# Nanobody substitutions against a Pseudomonas acyl carrier protein

Target, an acyl carrier protein from an unclassified Pseudomonas: MDYFKSTRRNITPNSRLVEDLYIDSMSLVELVMALNESFAIELPEDEVAQWKTVRDICTSIVSCPHTMS

Starting nanobody (VHH): QVQLQESGGGLVQAGGSLRLSCAASEHGAITLGTGWFRQAPGKEREFVAAISVLNGRTYYADSVKGRFTISRDNAKRTQYLQMSSLKPEDTAVYYCAAAKSILSMRNPEDVDYWGQGTQVTVSS

Folding the sequences together gives this model.
């Protein structure tokens, strides 16, 4: 699945999820589920709600503890 | 832009049941918290129930816990409030509400989007 589909722009860490990448709520839910599975993590809901840019996603992933402990 | 359309309100006798629906349409916005508030005449708008779009967790005001059930069909972008064991004090205009975060659903002043409201009247 292509979660960051856009018409003409390269995706960068500064790309805005809504304004530049046109992500909606359901796409965000699907993205979070895919990230949790791929990285074996559980992204906190309150962090996800604060995401504005691709960088915010990356920051949450690298700071998130693994779900297997 | 989020538009919320409530339906299902009406008149019901005490002890009865009613199901409210709220359909959402989003244009350039993300809402991860959805739910219901209500307002009786002369009173402040108060929280009733909320559900997380992300993980489906539900939250209820103490006054409705055990009587009301909130649910959501993500594919239809529609949420429901099943109201049972209705009391006259449940009489109010019920508003569908949505916010960027489920945490914003705790207080009406933090809600981002409102429906127009649907009247629920419980007669004794």
């Amino acid at each position: 699945m292509d979660y960051f589909k856009s018409t003409r722009r390269n995706i960068t860490p500064n790309s805005r999820l809504v304004e530049d990448l046109y992500i909606d709520s359901m796409s965000l839910v699907e993205l979070v589920m895919a990230l949790n599975e791929s990285f074996a993590i559980e992204l906190p809901e309150d962090e996800v709600a604060q995401w504005k840019t691709v960088r915010d996603i990356c920051t949450s992933i690298v700071s998130c503890p693994h779900t297997m402990s | 832009q989020v538009q919320l359309q409530e339906s299902g309100g009406g008149l019901v006798q005490a002890g009865g049941s009613l199901r409210l629906s709220c359909a959402a349409s989003e244009h350039g916005a993300i809402t991860l918290g959805t739910g219901w508030f209500r307002q009786a005449p002369g009173k402040e708008r108060e929280f009733v129930a909320a559900i997380s779009v992300l993980n489906g967790r539900t939250y209820y005001a103490d006054s409705v816990k055990g009587r009301f059930t909130i649910s959501r069909d993500n594919a239809k972008r529609t949420q429901y409030l099943q109201m049972s064991s209705l009391k006259p004090e449940d009489t109010a205009v019920y508003y569908c509400a949505a916010a960027k975060s489920i945490l914003s659903m705790r207080n009406p002043e933090d809600v981002d989007y409102w429906g127009q409201g649907t009247q629920v009247t419980v007669s004794s």

The site comprised target residues V18, S25, M26, L28, V29, V32, E45, V48 and A49 in helices, and I23, D24 and K52 in loops. Residues were numbered sequentially along each chain, without an antibody numbering scheme. All structures were predicted, and every binding outcome was computed from them rather than measured.

The nanobody initially met this site through all three CDR loops and two framework residues. Every substitution below was made in the nanobody and compared with the parent sequence, meaning the best design up to that point.

## 1. T31Q and N55H

In CDR1, T31 made a backbone hydrogen bond to target S25, and in CDR2, N55 hydrogen-bonded to target E45. Predicted binding deteriorated relative to the parent sequence, which was kept.

H55 preserved the bond to E45, but Q31 only grazed S25. Nanobody I102 gained a backbone hydrogen bond to target E45, while nanobody L54 lost target V48. The lost contacts may have outweighed the gain, though neither substitution could be blamed individually.

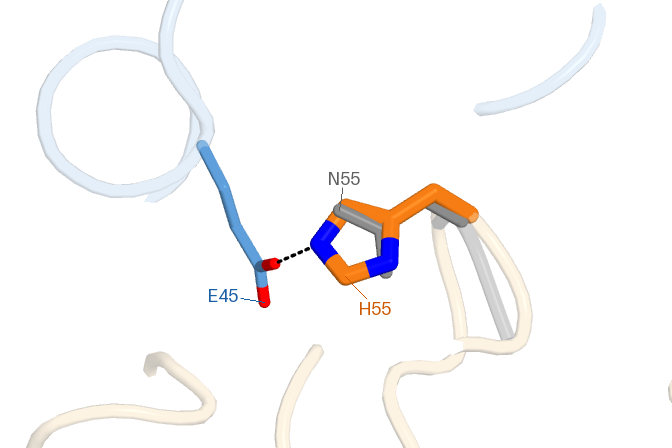
N55H beside target E45, with the old side chain in gray, the new one in orange and target residues in blue. These views use one predicted model apiece and draw its polar contacts as dashes; the description keeps to bonds found in a majority of the models.

## 2. L32I

L32 in CDR1 packed against target L28, V48 and A49. Relative to the parent sequence, L32I was predicted to bind worse, and it was dropped.

I32 touched E45 and A49 but no longer L28 or V48, while nanobody I30 picked up target I23. Isoleucine branches closer to the backbone than leucine, which probably limited its reach into this hydrophobic patch.

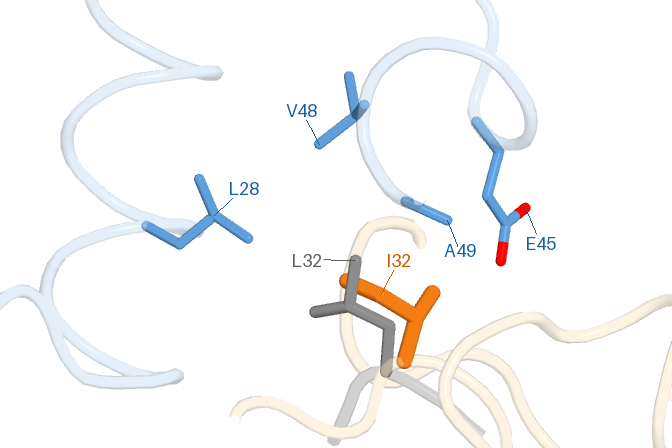
L32I with target L28, E45, V48 and A49.

## 3. V53N and S101M

V53 in CDR2 only brushed target V29, as S101 in CDR3 did target A49. The computed binding outlook was negative, and the parent sequence stayed.

N53 remained marginal, while M101 packed on A49. Elsewhere, nanobody I30, L32 and N55 lost their contacts with target S25, L28 and E45, respectively. The longer methionine may have won its contact by displacing the loops, although V53N could also have contributed.

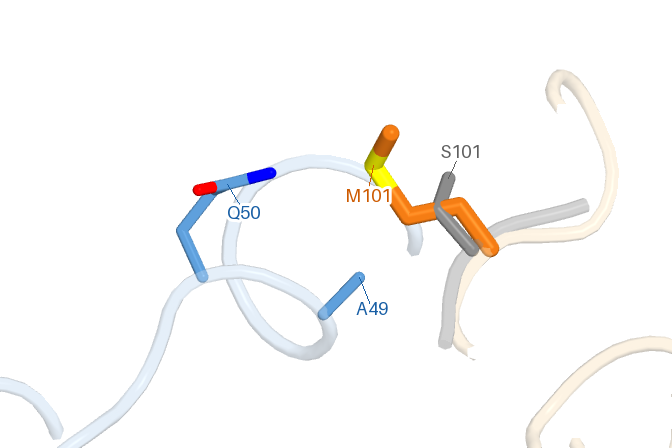
S101M with target A49 and Q50.

## 4. L32F and L103I

L32 sat against target L28, V48 and A49, and L103 in CDR3 lay at the fringe of target D46. Predicted affinity declined from the parent sequence, so the pair was discarded.

F32 kept all of leucine's partners and added S25, while I103 made no stable contact. Nanobody I102 gained a backbone hydrogen bond to target E45, but N55 lost its own bond there. The bulkier ring may have shifted the fit, though its effect was not isolated.

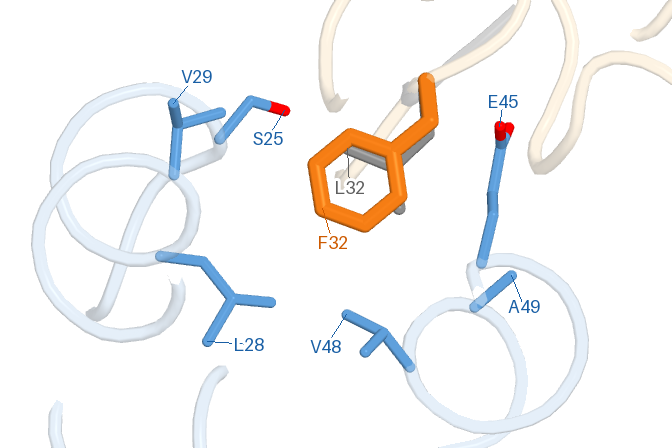
L32F with target S25, L28, V29, E45, V48 and A49.

## 5. T31L

T31 engaged target S25 through a backbone hydrogen bond. Modelled binding deteriorated with leucine, and the parent sequence was retained.

L31 kept that bond, while nanobody I30 stopped packing on S25. This small change did not clearly explain the result. Threonine's compact, polar side chain may have helped shape CDR1.

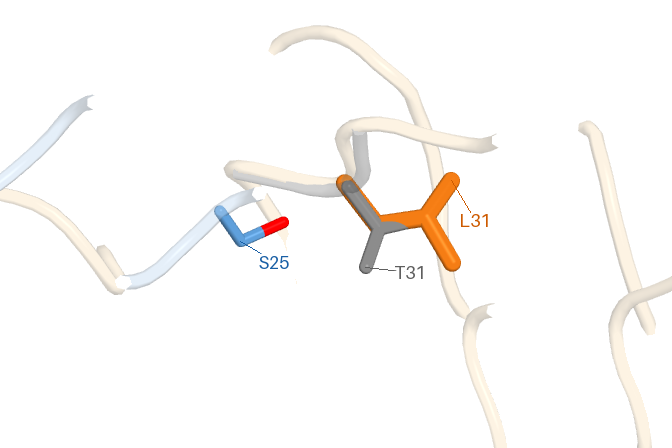
T31L beside target S25.

## 6. K100P and M105T

In CDR3, K100 made glancing contact with target A49 and K52, and M105 had no lasting target contact. The design was expected to bind about as well as the parent sequence and was not adopted.

P100 still skimmed A49, T105 made no stable contact, and nanobody I30 again lost target S25. Both positions were probably too peripheral for these substitutions to matter much.

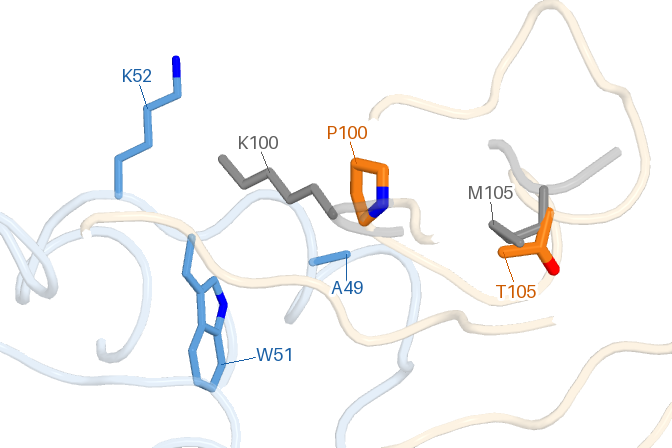
K100P and M105T with target A49, W51 and K52.

## 7. I30S

I30 in CDR1 packed on target V18, D24, S25 and L28. The predicted binding outlook was strongly negative, and the parent sequence stood.

No reliable binding pose emerged. Serine is small and polar, so it probably could not replace the hydrophobic surface that isoleucine presented to V18 and L28.

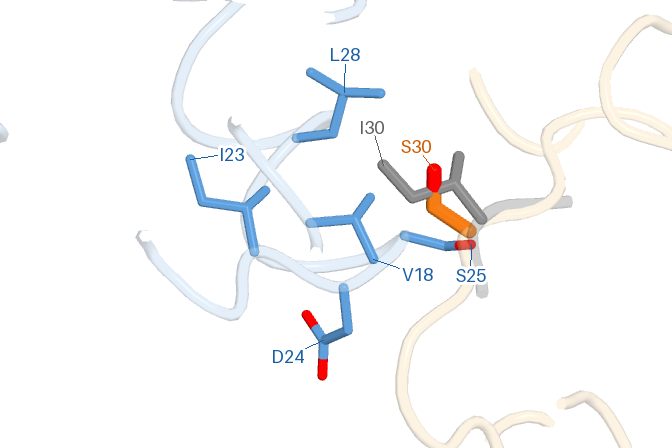
I30S with target V18, I23, D24, S25 and L28.

## 8. S52R and K100Y

S52 in CDR2 hydrogen-bonded to target E45, while K100 lay at the edge of target A49 and K52. Computed affinity fell far below that of the parent sequence, and the pair was rejected.

The nanobody could not be placed with confidence. Arginine can pair with glutamate, but it may have been too long for a space that suited serine. The tyrosine could equally have interfered.

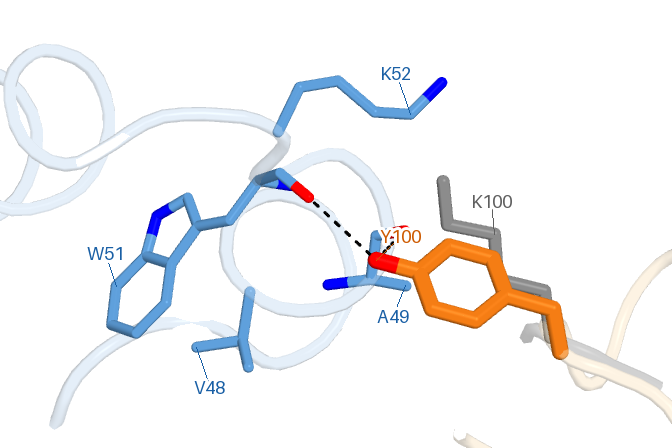
K100Y with target V48, A49, W51 and K52.

## 9. L32V and L103F

L32 covered target L28, V48 and A49, whereas L103 scarcely reached target D46. Predicted binding deteriorated sharply, leaving the parent sequence in place.

The complex had no dependable pose. Valine is shorter than leucine and branches early like isoleucine, so it may have underfilled the patch. Added bulk at position 103 was another possible cause.

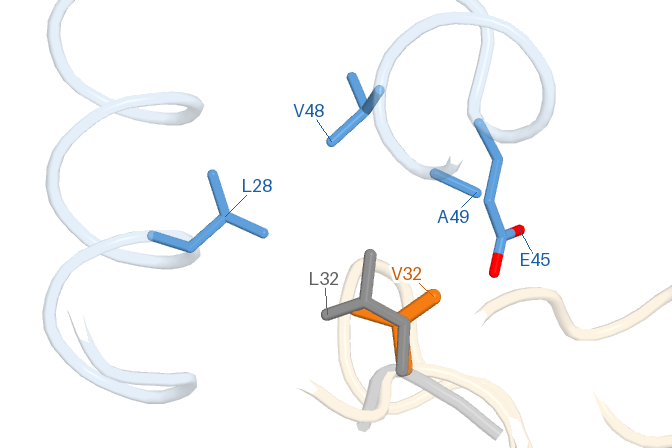
L32V with target L28, E45, V48 and A49.

## 10. T31R

T31 formed its backbone hydrogen bond with target S25. Relative to the parent sequence, T31R was predicted to bind far worse and was set aside.

The pose became uncertain, leaving no contacts to interpret. Although acidic target D24 was nearby, a long, charged side chain apparently suited this position even less than leucine had.

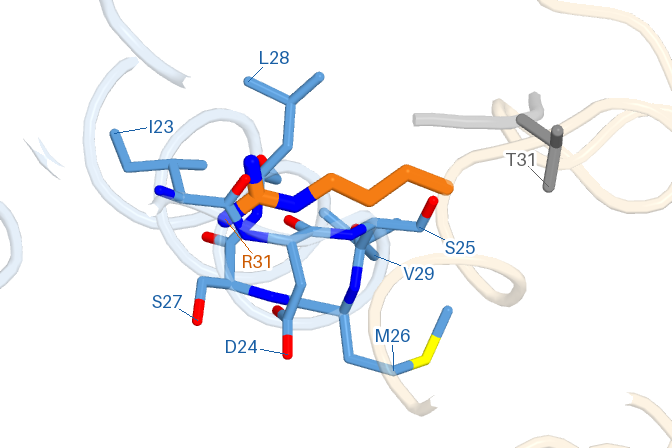
T31R laid onto the earlier design's pose, with target I23 through V29.

## 11. S101W and I102K

In CDR3, S101 lightly touched target A49, and I102 packed on target E45. The modelled binding outlook was strongly negative, so the parent sequence was kept.

No convincing pose was found, despite the chance of a salt bridge between the new lysine and E45. Tryptophan may have crowded the interface, or lysine may have given up useful nonpolar packing.

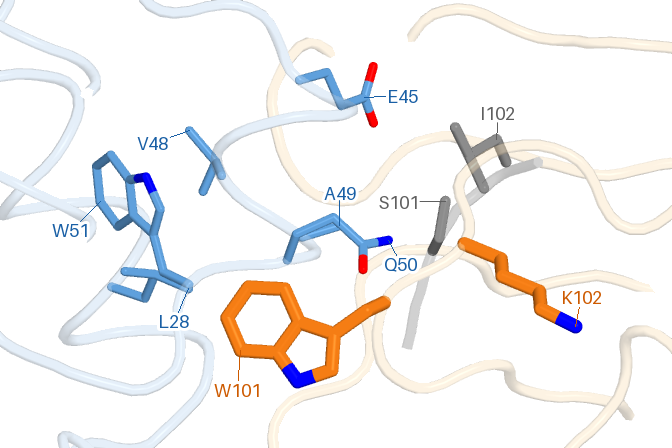
S101W and I102K laid onto the earlier design's pose, with target L28, E45, V48, A49, Q50 and W51.

## 12. L32Y

L32 rested on the nonpolar side chains of target L28, V48 and A49. Predicted affinity declined steeply from the parent sequence, and tyrosine was not kept.

This design also lacked a trustworthy pose, unlike the one containing F32. The patch may have had neither room nor a hydrogen-bond partner for tyrosine's extra hydroxyl.

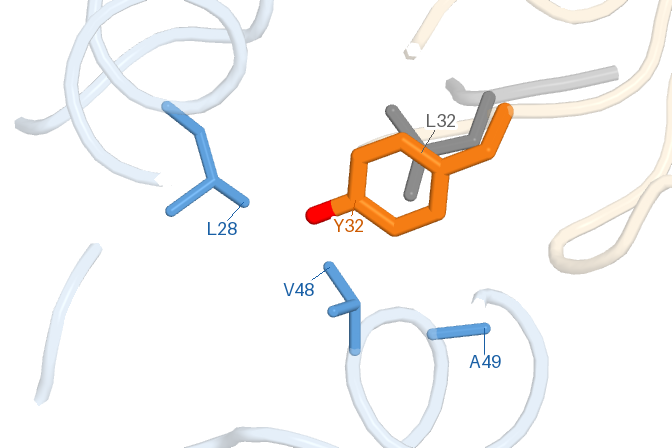
L32Y with target L28, V48 and A49.

## 13. I30Q and S52E

I30 lay against target V18, D24, S25 and L28, and S52 hydrogen-bonded to target E45. Computed binding deteriorated greatly, and the parent sequence was unchanged.

No binding mode was well supported. Glutamine would have brought a polar amide to hydrophobic residues, and glutamate a negative charge close to E45. Either could have accounted for the result.

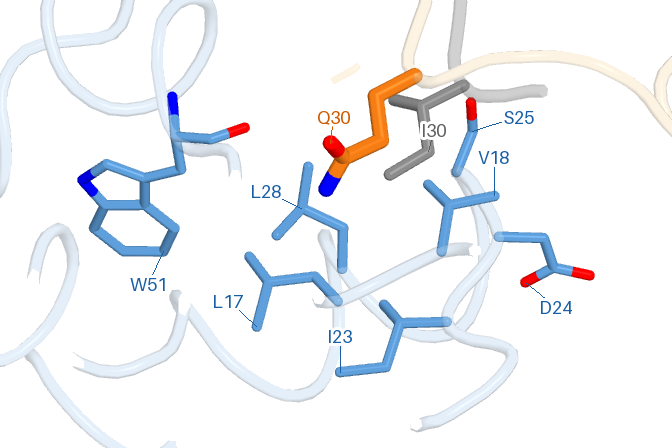
I30Q with target L17, V18, I23, D24, S25, L28 and W51.

## 14. S101G and L103A

S101 and L103 made only faint contact with target A49 and D46, respectively. The design was predicted to bind better than the parent sequence and replaced it, carrying both substitutions forward.

G101 still grazed A49, and A103 had no stable contact, so no new interaction explained the gain. Smaller residues may have let CDR3 settle more easily against the target, but their separate contributions were unknown.

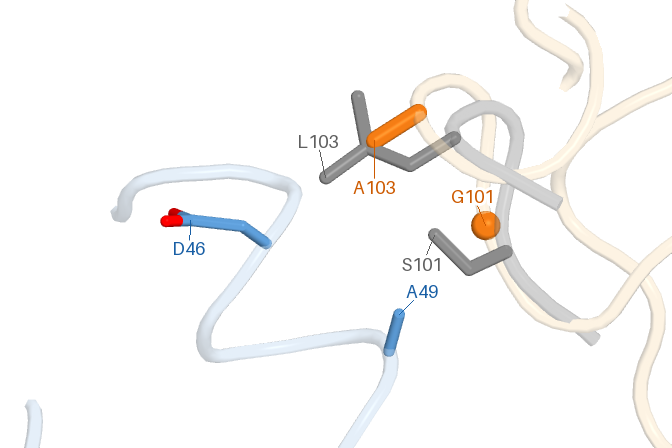
S101G and L103A with target D46 and A49.

## 15. I30F and S52N

I30 packed on target V18, D24, S25 and L28, while S52 bonded to target E45. Against the new parent sequence, the predicted outlook was strongly negative, and neither substitution was retained.

F30 kept V18, S25 and L28 but traded D24 for A49, and N52 hardly reached E45. Nanobody I102 exchanged its packing on E45 for a backbone hydrogen bond. The larger ring may have shifted the nanobody, or the changes around E45 may have been costly.

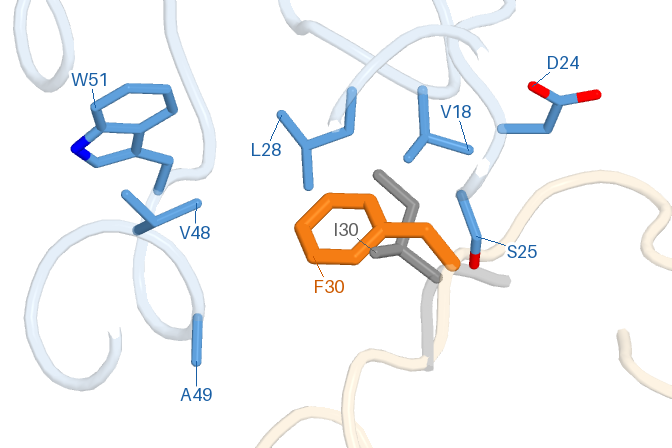
I30F with target V18, D24, S25, L28, V48, A49 and W51.

## 16. T31N and L32K

T31 made the backbone hydrogen bond to target S25, and L32 contacted target L28, V48 and A49. Modelled affinity dropped far below the parent sequence, which remained in use.

The prediction gave no reliable pose. Burying lysine's charge against a hydrophobic patch was a plausible cause, although substitutions at position 31 had also been unfavorable on their own.

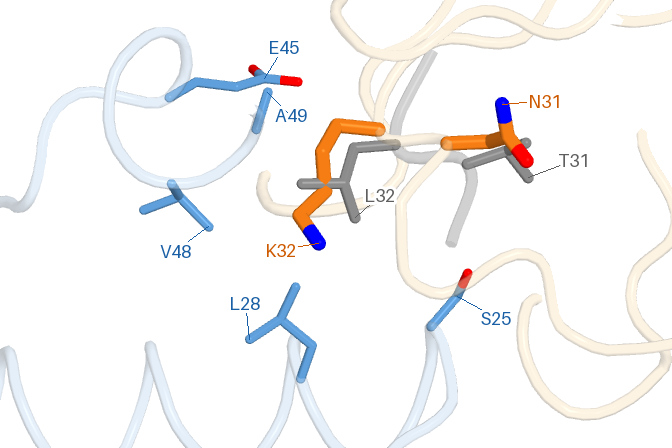
L32K and T31N laid onto the earlier design's pose, with target S25, L28, E45, V48 and A49.

## 17. I102V

I102 in CDR3 packed against target E45. Predicted binding improved with valine, and this design became the parent sequence.

V102 kept the packing and added a backbone hydrogen bond to E45. Nanobody S52 lost its bond to E45, and nanobody E26 came close to the like-charged target D24. The shorter side chain may have let the backbone approach without sacrificing nonpolar contact. The backbone bond alone was probably insufficient, since it had also appeared in designs 1, 4 and 15.

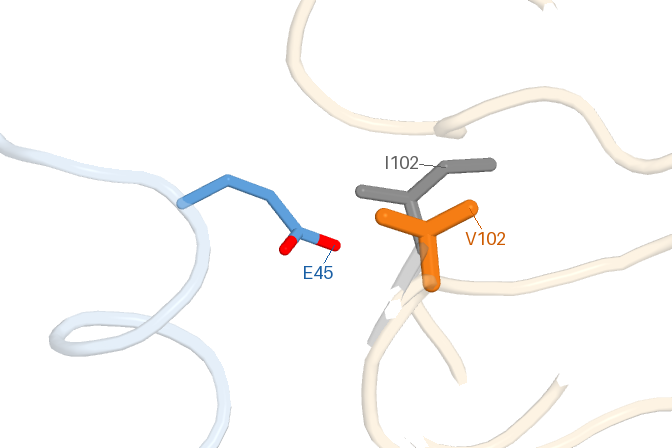
I102V beside target E45.

## 18. I30S

In the current parent sequence, I30 packed on target V18, D24 and L28. The serine design was expected to bind far worse and was discarded.

As in design 7, no credible pose remained. The remodelled CDR3 apparently could not make up for losing this hydrophobic contact.

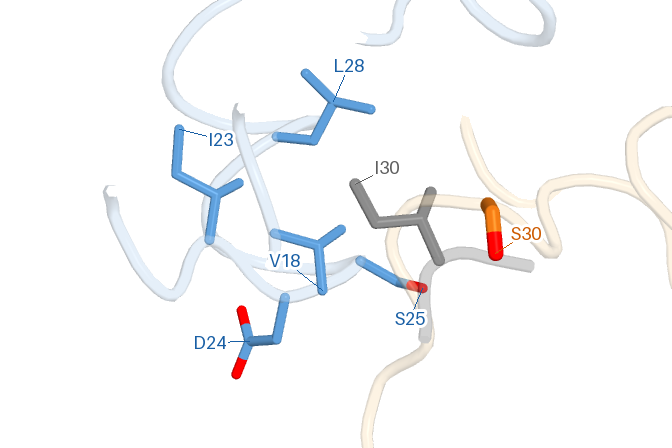
I30S laid onto the earlier design's pose, with target V18, I23, D24, S25 and L28.

## What the predictions favored

Design 17 was the best overall, carrying S101G, I102V and L103A. It was predicted to bind far better than the starting nanobody, with moderate confidence in its interface.

Final sequence: QVQLQESGGGLVQAGGSLRLSCAASEHGAITLGTGWFRQAPGKEREFVAAISVLNGRTYYADSVKGRFTISRDNAKRTQYLQMSSLKPEDTAVYYCAAAKGVASMRNPEDVDYWGQGTQVTVSS

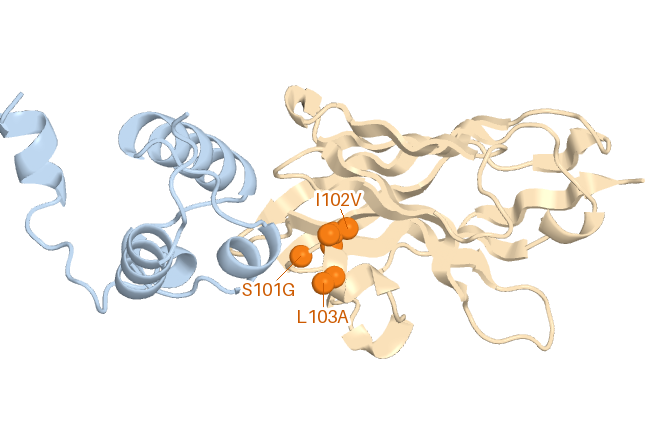
The final complex, with the target in pale blue, the nanobody in pale orange and side chains that differ from the start as orange spheres.

The predictions favored medium-sized aliphatic side chains in CDR1: isoleucine at 30 against target V18 and L28, and leucine at 32 against target L28, V48 and A49. Between them, threonine at 31, with its backbone bond to target S25, fared better than every alternative tried. In CDR3, they favored small residues at 101 and 103 together, flanking a valine at 102 that both packed on and hydrogen-bonded to target E45.

Other nanobody contacts persisted but were never varied: L54 on target V29, V32, E45 and V48, E26 hydrogen-bonded to target S25, framework N74 on target M26, and framework R77 in a salt bridge with target D24. Nanobody E26 and K100 ended near like charges, target D24 and K52, with unknown cost.

The predictions argued against polar, charged or aromatic replacements at 30 and 32, early branching at 32, longer side chains at 31, and added bulk at 52 or 101, though much of this evidence came from paired substitutions. Overall, they favored closely fitted hydrophobic contacts and compact CDR3 side chains over larger residues or added charges.